Target, a pyridoxamine 5'-phosphate oxidase N-terminal domain-containing protein from Lactobacillales: MNYSEELEKTFFRISKKGIAVIATSYKDDISIRPVSVVLYDGKIAFQTSTKLLKYQQIKKNPHVALSVDNISIQCIATIKDHPLKEKIFIDLFKNKHKSSFDNYSHMKSNRVIELEPLKIQRWDYIDKEPYIVTLNLKEKTIQKERYQHDLED

Starting minibinder, 79 residues: NLEALIEAAKALSPSTFIALIEALQEIAEKGASKEEIDEMFESLIVQAPNPKDKSALLRFYQILDAELNGDDDDDDPYN

Modelled complex:
Amino acid sequence: MNYSEELEKTFFRISKKGIAVIATSYKDDISIRPVSVVLYDGKIAFQTSTKLLKYQQIKKNPHVALSVDNISIQCIATIKDHPLKEKIFIDLFKNKHKSSFDNYSHMKSNRVIELEPLKIQRWDYIDKEPYIVTLNLKEKTIQKERYQHDLED
Amino acid sequence: NLEALIEAAKALSPSTFIALIEALQEIAEKGASKEEIDEMFESLIVQAPNPKDKSALLRFYQILDAELNGDDDDDDPYN
């Protein structure tokens, strides 16, 4: 199992869905909601208003998590500029998420959030057996482990 | 949105551009379901020789998929 191949398959599957659930937090205050995403340069990106809870939480704590189908992703967020000033983002976003672009991208309070993935986990069934596949992006490693909650005594 | 597709394709190395064109020609000749197009692009991206080509193919796919299948995003009012 090749790290690079599985990473690209994971990015492809996220881009195919285009919607991810993002978890943001500050201290004990944890919240989730869907966001419309685009993928470029190994990053996952969306736009949001500076007035919304997810932005306020990201500003204070850039550690976030994404969920897409059977994929769990730990990321670190970077707050970028207004969507219309982020050329790579907006060229993708206006074509991929036309309704959200038309309705929201012009709003003055919006910012692009770029997410750098750090760790990806997938729960896969292989021959009817559950496996956890883990990609570590810092170490560029991949691990495939059969899931057994009773392995430890 | 043809212009956006051309811009994404311009970033490709010549060998990857040829592979993309051959894949698109096969889709056009045979017709293809969304699932068949998705599988073809996944393979192209995995087989591309370098990260720059993989990224450009992924950008191309995102635009093409949206053109063929529309969008379904409504996330901005969520806190």

The site is a hydrophobic patch around target F12 and L39, bordered by charged E8, K9, K16 and D41, with L92, N95 and K96 nearby. The binder covers it with helices 3 and 4, while its acidic tail reaches toward target R33 and P34.

All structures and outcomes here are computed predictions, untested by experiment. Each variant makes swaps in the parent, the best binder so far, and is compared with it.

## Variant 1: helix 3

What does E42->T do?

It is expected to hurt. The glutamate lies against target K9 and F12, whereas threonine reaches only K9. The shorter side chain probably leaves the aromatic ring less covered, and new salt bridges elsewhere do not compensate.

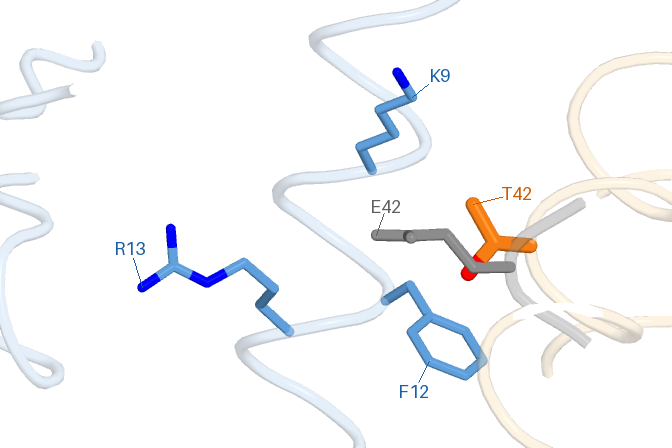
E42->T beside target K9, F12 and R13, with the old side chain gray, the new one orange and target residues blue. In every panel, a dashed line is a polar contact in that particular model; the text counts only contacts that most of the models share.

## Variant 2: two helices and the tail

How does I45->F + D65->L + D73->S fare?

The trio is expected to hurt badly. Binder I45 rests on target E8 and F12 in the parent, while the two aspartates only graze the target. The variant cannot be placed reliably, so its contacts offer no explanation.

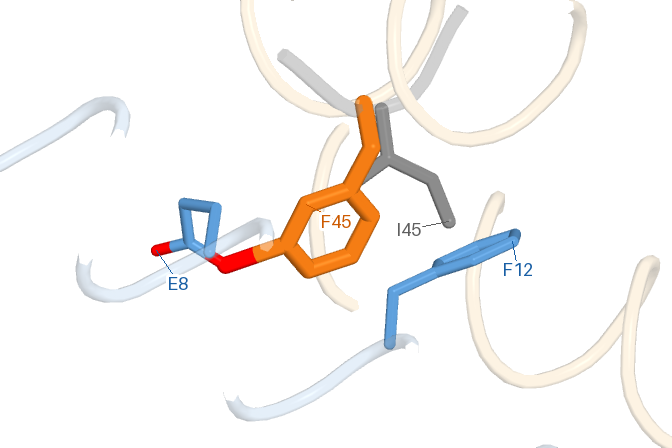
I45->F with target E8 and F12.

## Variant 3: helix 4

Does L58->I make a difference?

Yes, it is expected to hurt. Leucine sits among target F12, S15 and L39, but isoleucine trades all three for F11. Branching closer to the backbone seems to fit this patch less well, despite similar hydrophobicity.

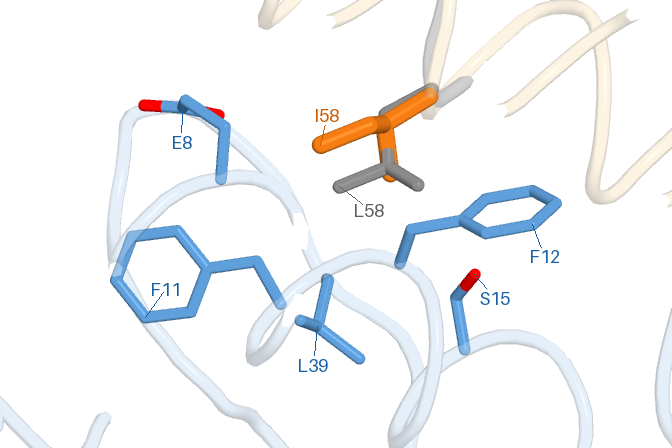
L58->I among target F11, F12, S15 and L39.

## Variant 4: helices 3 and 4

What comes of F41->V + E42->I + A66->G?

Together they are expected to help, and this becomes the parent. Binder positions 41 and 42 keep their contacts around target F12, while glycine eases away from target K96. The binder shifts, and its D38 and D65 form salt bridges with target K16 and K96, respectively. That reseating may explain the gain, though no single swap can take the credit.

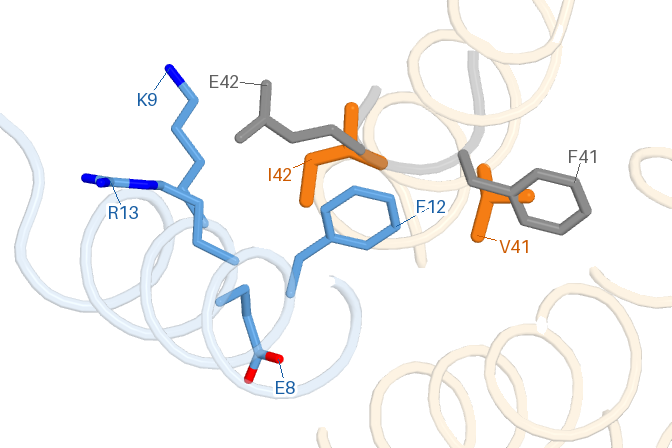
F41->V + E42->I near target K9 and F12.

## Variant 5: neighbors on helix 4

What about L58->E + R59->Q?

This pair is expected to hurt greatly. Leucine covers target F12 and L39, while glutamate hardly reaches F12. Glutamine loses the arginine's salt bridge to target D41 and its contacts with Y40 and L92, and the binder moves. Putting charge on a hydrophobic patch and removing a charge pair could both contribute.

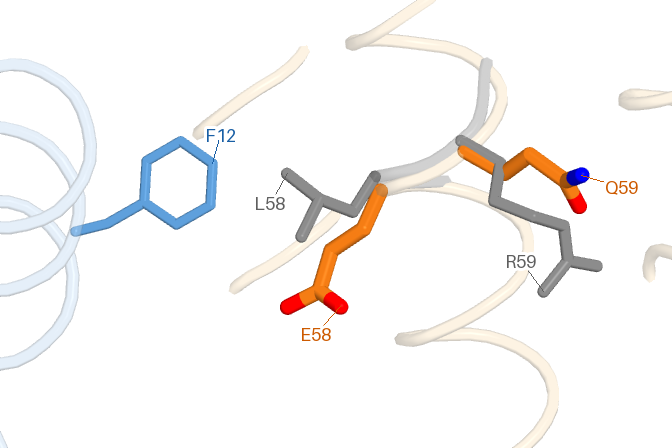
L58->E + R59->Q near target F12, with the old binder laid onto the new pose.

## Variant 6: helix 4 and the tail

How does K54->Y + D74->S compare?

It is expected to hurt considerably. Tyrosine still meets target E8 but lacks lysine's complementary charge, and serine gives up only faint tail contacts. The salt bridge from binder R59 to target D41 also disappears, which may add to the cost.

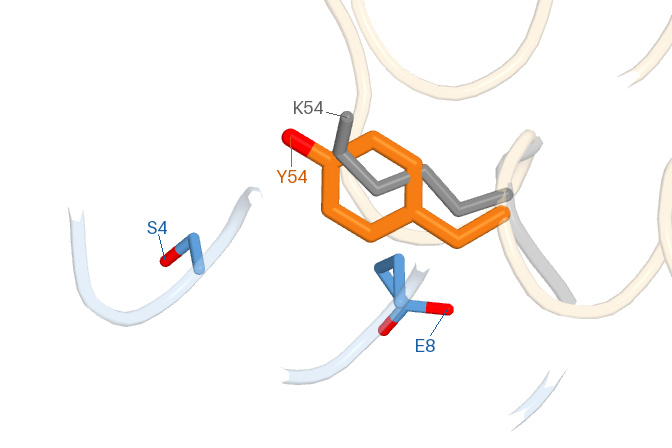
K54->Y beside target S4 and E8.

## Variant 7: position 63

What happens with I63->Y?

The swap is expected to hurt. Isoleucine touches target L92 and N95, whereas tyrosine touches D91 and L92. The larger ring may sit less comfortably against this target helix.

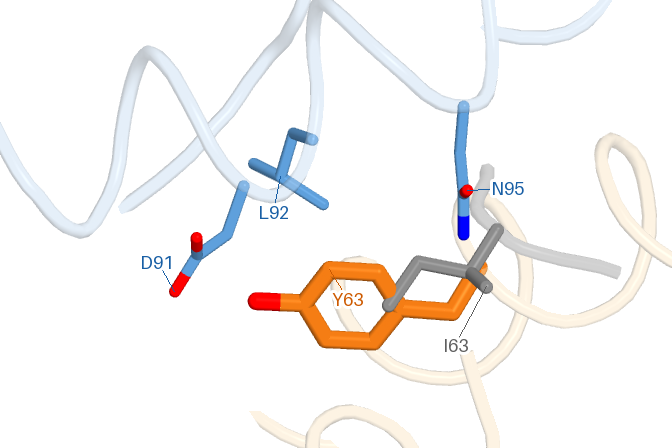
I63->Y with target D91, L92 and N95.

## Variant 8: the tail proline

Does P77->K change anything?

It is expected to make little difference and is not kept. Proline lies along target S99, S100, N103 and Y104, while lysine makes a backbone hydrogen bond to Y104. New hydrogen bonds from binder D76 to target H97 and S100 may offset the lost packing.

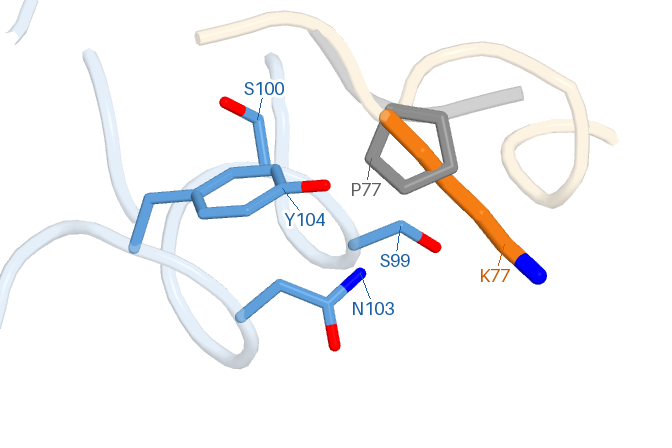
P77->K near target S99, S100, N103 and Y104.

## Variant 9: position 69

What does N69->R bring?

It is expected to help and is carried forward. Asparagine has no lasting contact, but the longer arginine hydrogen-bonds to the backbone of target K16. That reach apparently outweighs bringing a positive charge near target K96.

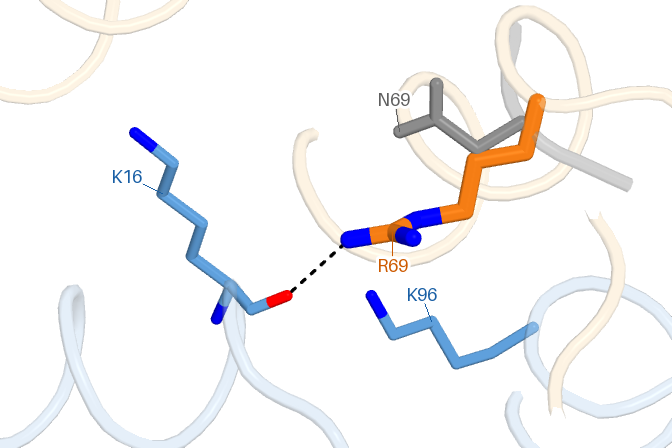
N69->R with target K16 and K96.

## Variant 10: helix 4 and the tail tip

How does G66->L + E67->R + N79->E turn out?

The combination is expected to hurt severely. Leucine meets target N95, arginine finds no steady partner, and glutamate forms a salt bridge with target K54. However, the glycine's backbone hydrogen bond to target K98 goes, and binder P77 leaves target S99 and S100. Disturbing the tail may cost more than the new contacts return.

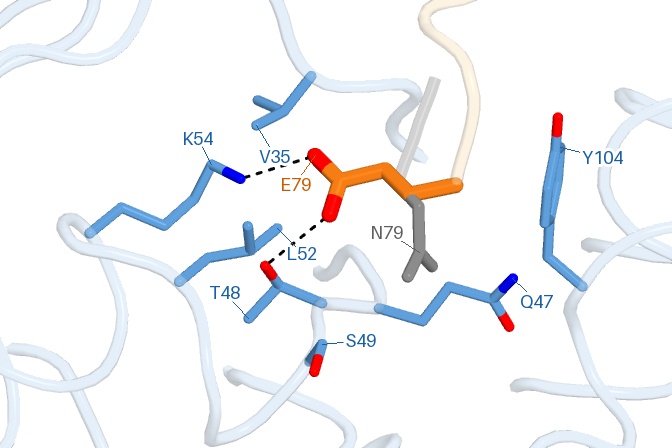
N79->E near target T48, K54 and Y104.

## Variant 11: positions 67, 78 and 79

And E67->Q + Y78->W + N79->I?

These swaps are expected to hurt. Glutamine gains a hydrogen bond to target N95, but the last two binder residues lose theirs to target S100, T48, K54 and N110, ending up by R33. Losing those polar attachments is a plausible cause.

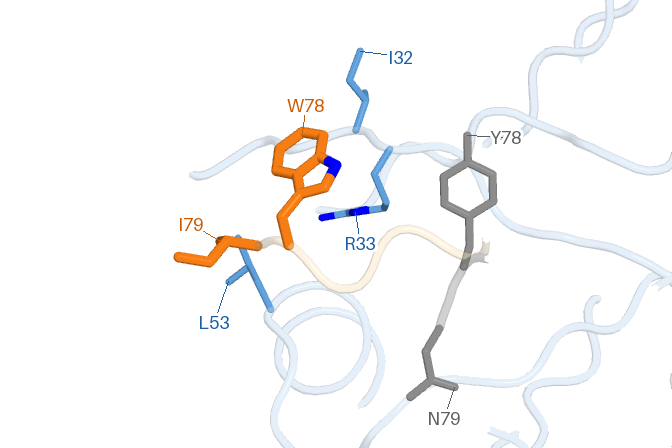
Y78->W + N79->I near target I32, R33 and L53, with the old binder laid onto the new pose.

## Variant 12: positions 62, 75 and 79

Where does Q62->N + D75->P + N79->Q lead?

It is expected to hurt badly, and no dependable binding pose emerges. In the parent, binder Q62 hydrogen-bonds to the backbone of target L39, D75 touches target I19, and N79 makes several polar contacts. Asparagine may be too short to reach that backbone, but the tail swaps could equally be responsible.

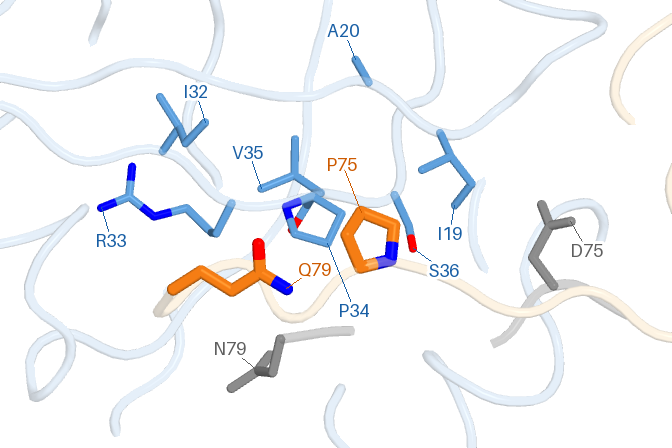
D75->P + N79->Q near target I19, R33 and P34, with the variant laid onto the earlier pose.

## Variant 13: a tail aspartate

What is the effect of D76->P?

It is expected neither to help nor to hurt, so the parent stays. Both residues merely brush target S36, suggesting that this side chain contributes little.

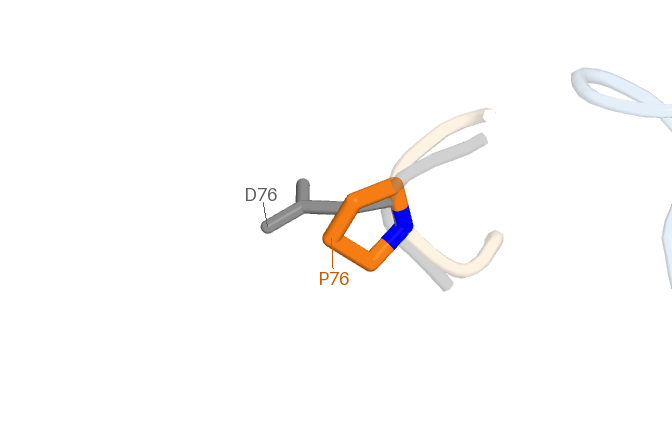
D76->P, with no target residue close enough to be drawn.

## Variant 14: positions 63 and 78

What follows from I63->V + Y78->A?

Shrinking both is expected to hurt a great deal. Valine keeps target N95 but loses L92, and alanine touches target Y104 in place of the tyrosine's I19, P34 and S100. Reduced hydrophobic contact at either position could explain it.

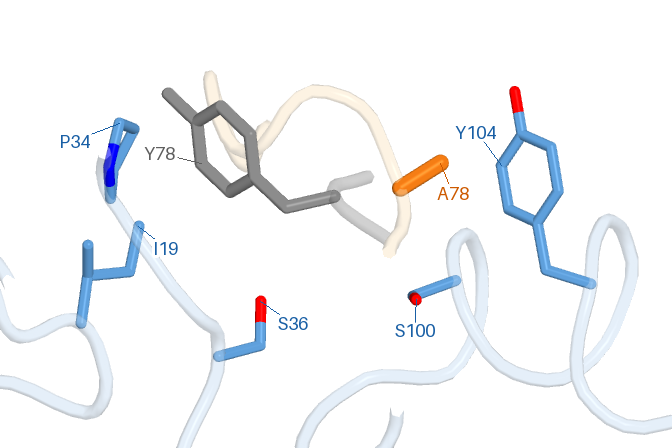
Y78->A among target I19, P34, S100 and Y104.

## Variant 15: helices 1 and 4

How does A4->S + S55->D do?

The pair is expected to help, giving a new parent. The new serine turns a faint contact with target N95 into a hydrogen bond, and the backbone of binder N1 bonds there too. Where binder S55 only skims target D41, aspartate bonds to its backbone and rests against target Y40. These additions seem to outweigh placing two acids close together, though their shares are unknown.

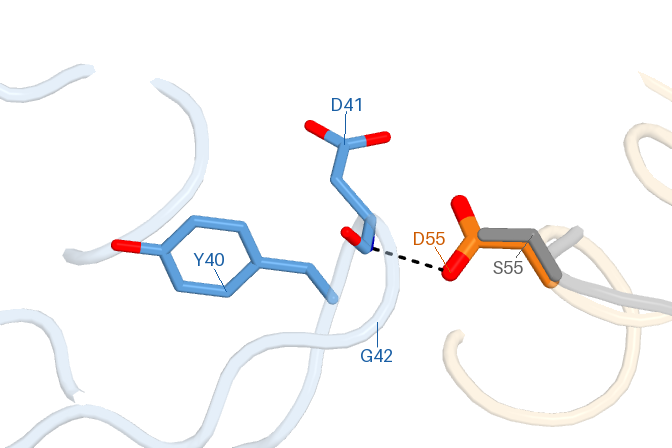
S55->D beside target Y40, D41 and G42.

## Variant 16: helix 3 and the tail tip

Does I42->E + N79->Q matter?

Little change is expected, and neither swap is kept. Glutamate drops target K9 but holds F12. Glutamine lies against target R33, replacing a backbone hydrogen bond to it and a contact with L53. A new salt bridge from binder K54 to target E8 may balance the losses.

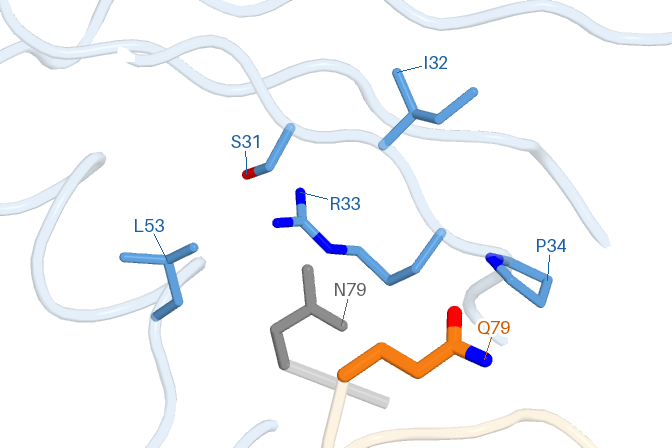
N79->Q near target R33, P34 and L53.

## Variant 17: positions 46 and 59

What results from V46->N + R59->L?

Together they are expected to hurt sharply. The parent's valine touches target E5, and its arginine pairs with target D41 while leaning on L92. Leucine cannot form that salt bridge, but with no trustworthy pose for the variant, the cause remains uncertain.

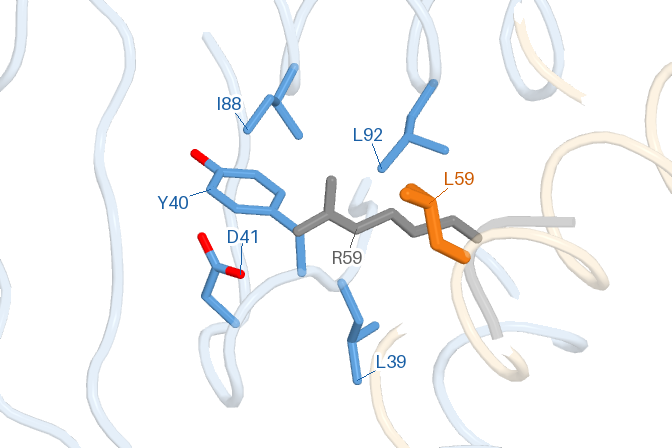
R59->L with target Y40, D41 and L92.

## Variant 18: position 42

What does I42->E do alone?

It is expected to be neutral, and the parent stands. Glutamate again loses target K9 and keeps F12, while binder K54 pairs with target E8. Since isoleucine and glutamate both reach F12 and threonine does not, reach appears to matter more here than charge.

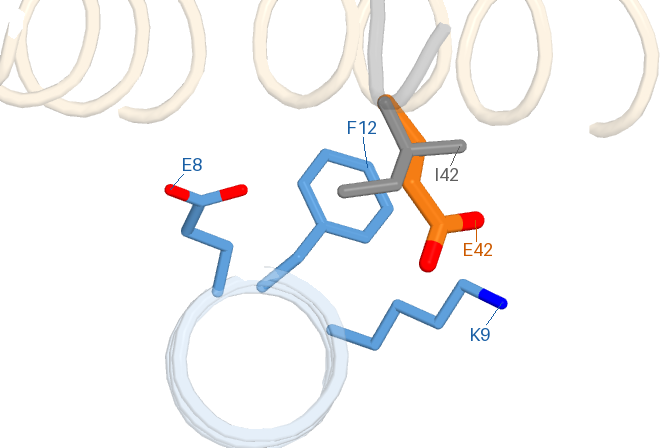
I42->E beside target E8, K9 and F12.

## The resulting design

The best design carries A4->S + F41->V + E42->I + S55->D + A66->G + N69->R. It is predicted to be far better than the start, with a confidently modelled interface.

Its sequence: NLESLIEAAKALSPSTFIALIEALQEIAEKGASKEEIDEMVISLIVQAPNPKDKDALLRFYQILDGELRGDDDDDDPYN

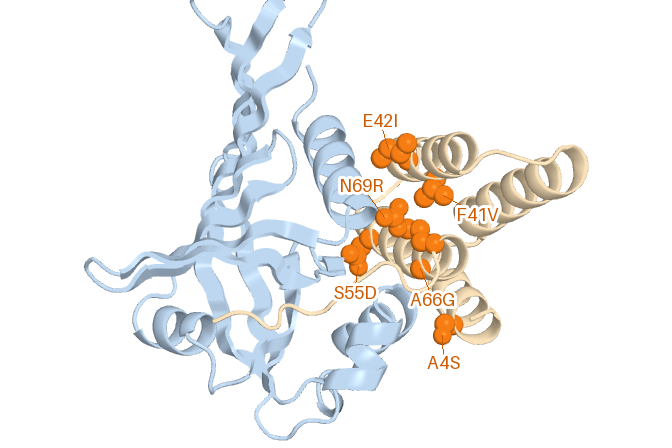
The final complex, with the target pale blue, the binder pale orange and side chains that differ from the start as orange spheres.

## What does this target want from a binder?

The predictions favor well-fitted cover over target F12 and L39: leucine rather than isoleucine at binder position 58, and a side chain at 42 that reaches F12. Binder V41 and Y61 complete that cover. Isoleucine at 63 suits target L92 and N95 better than tyrosine does.

Around this core, they favor polar partners. Binder R59, D38 and D65 pair with target D41, K16 and K96, respectively, and binder K54 lies by target E8. Binder Q62 and D55 bond to the target backbone, and binder S4 to target N95. Support for these comes from contacts and combined swaps, so their individual worth is uncertain. Arginine at binder position 69 is expected to help on its own, although its hydrogen bond is absent from the final model.

The tail tolerates the single swaps tried at 76 and 77, but both variants that replace binder Y78 fare worse. The predictions argue against a short side chain at 42 and, less directly, against charge at 58, shortening Q62 or giving up the positive charges at 54 and 59.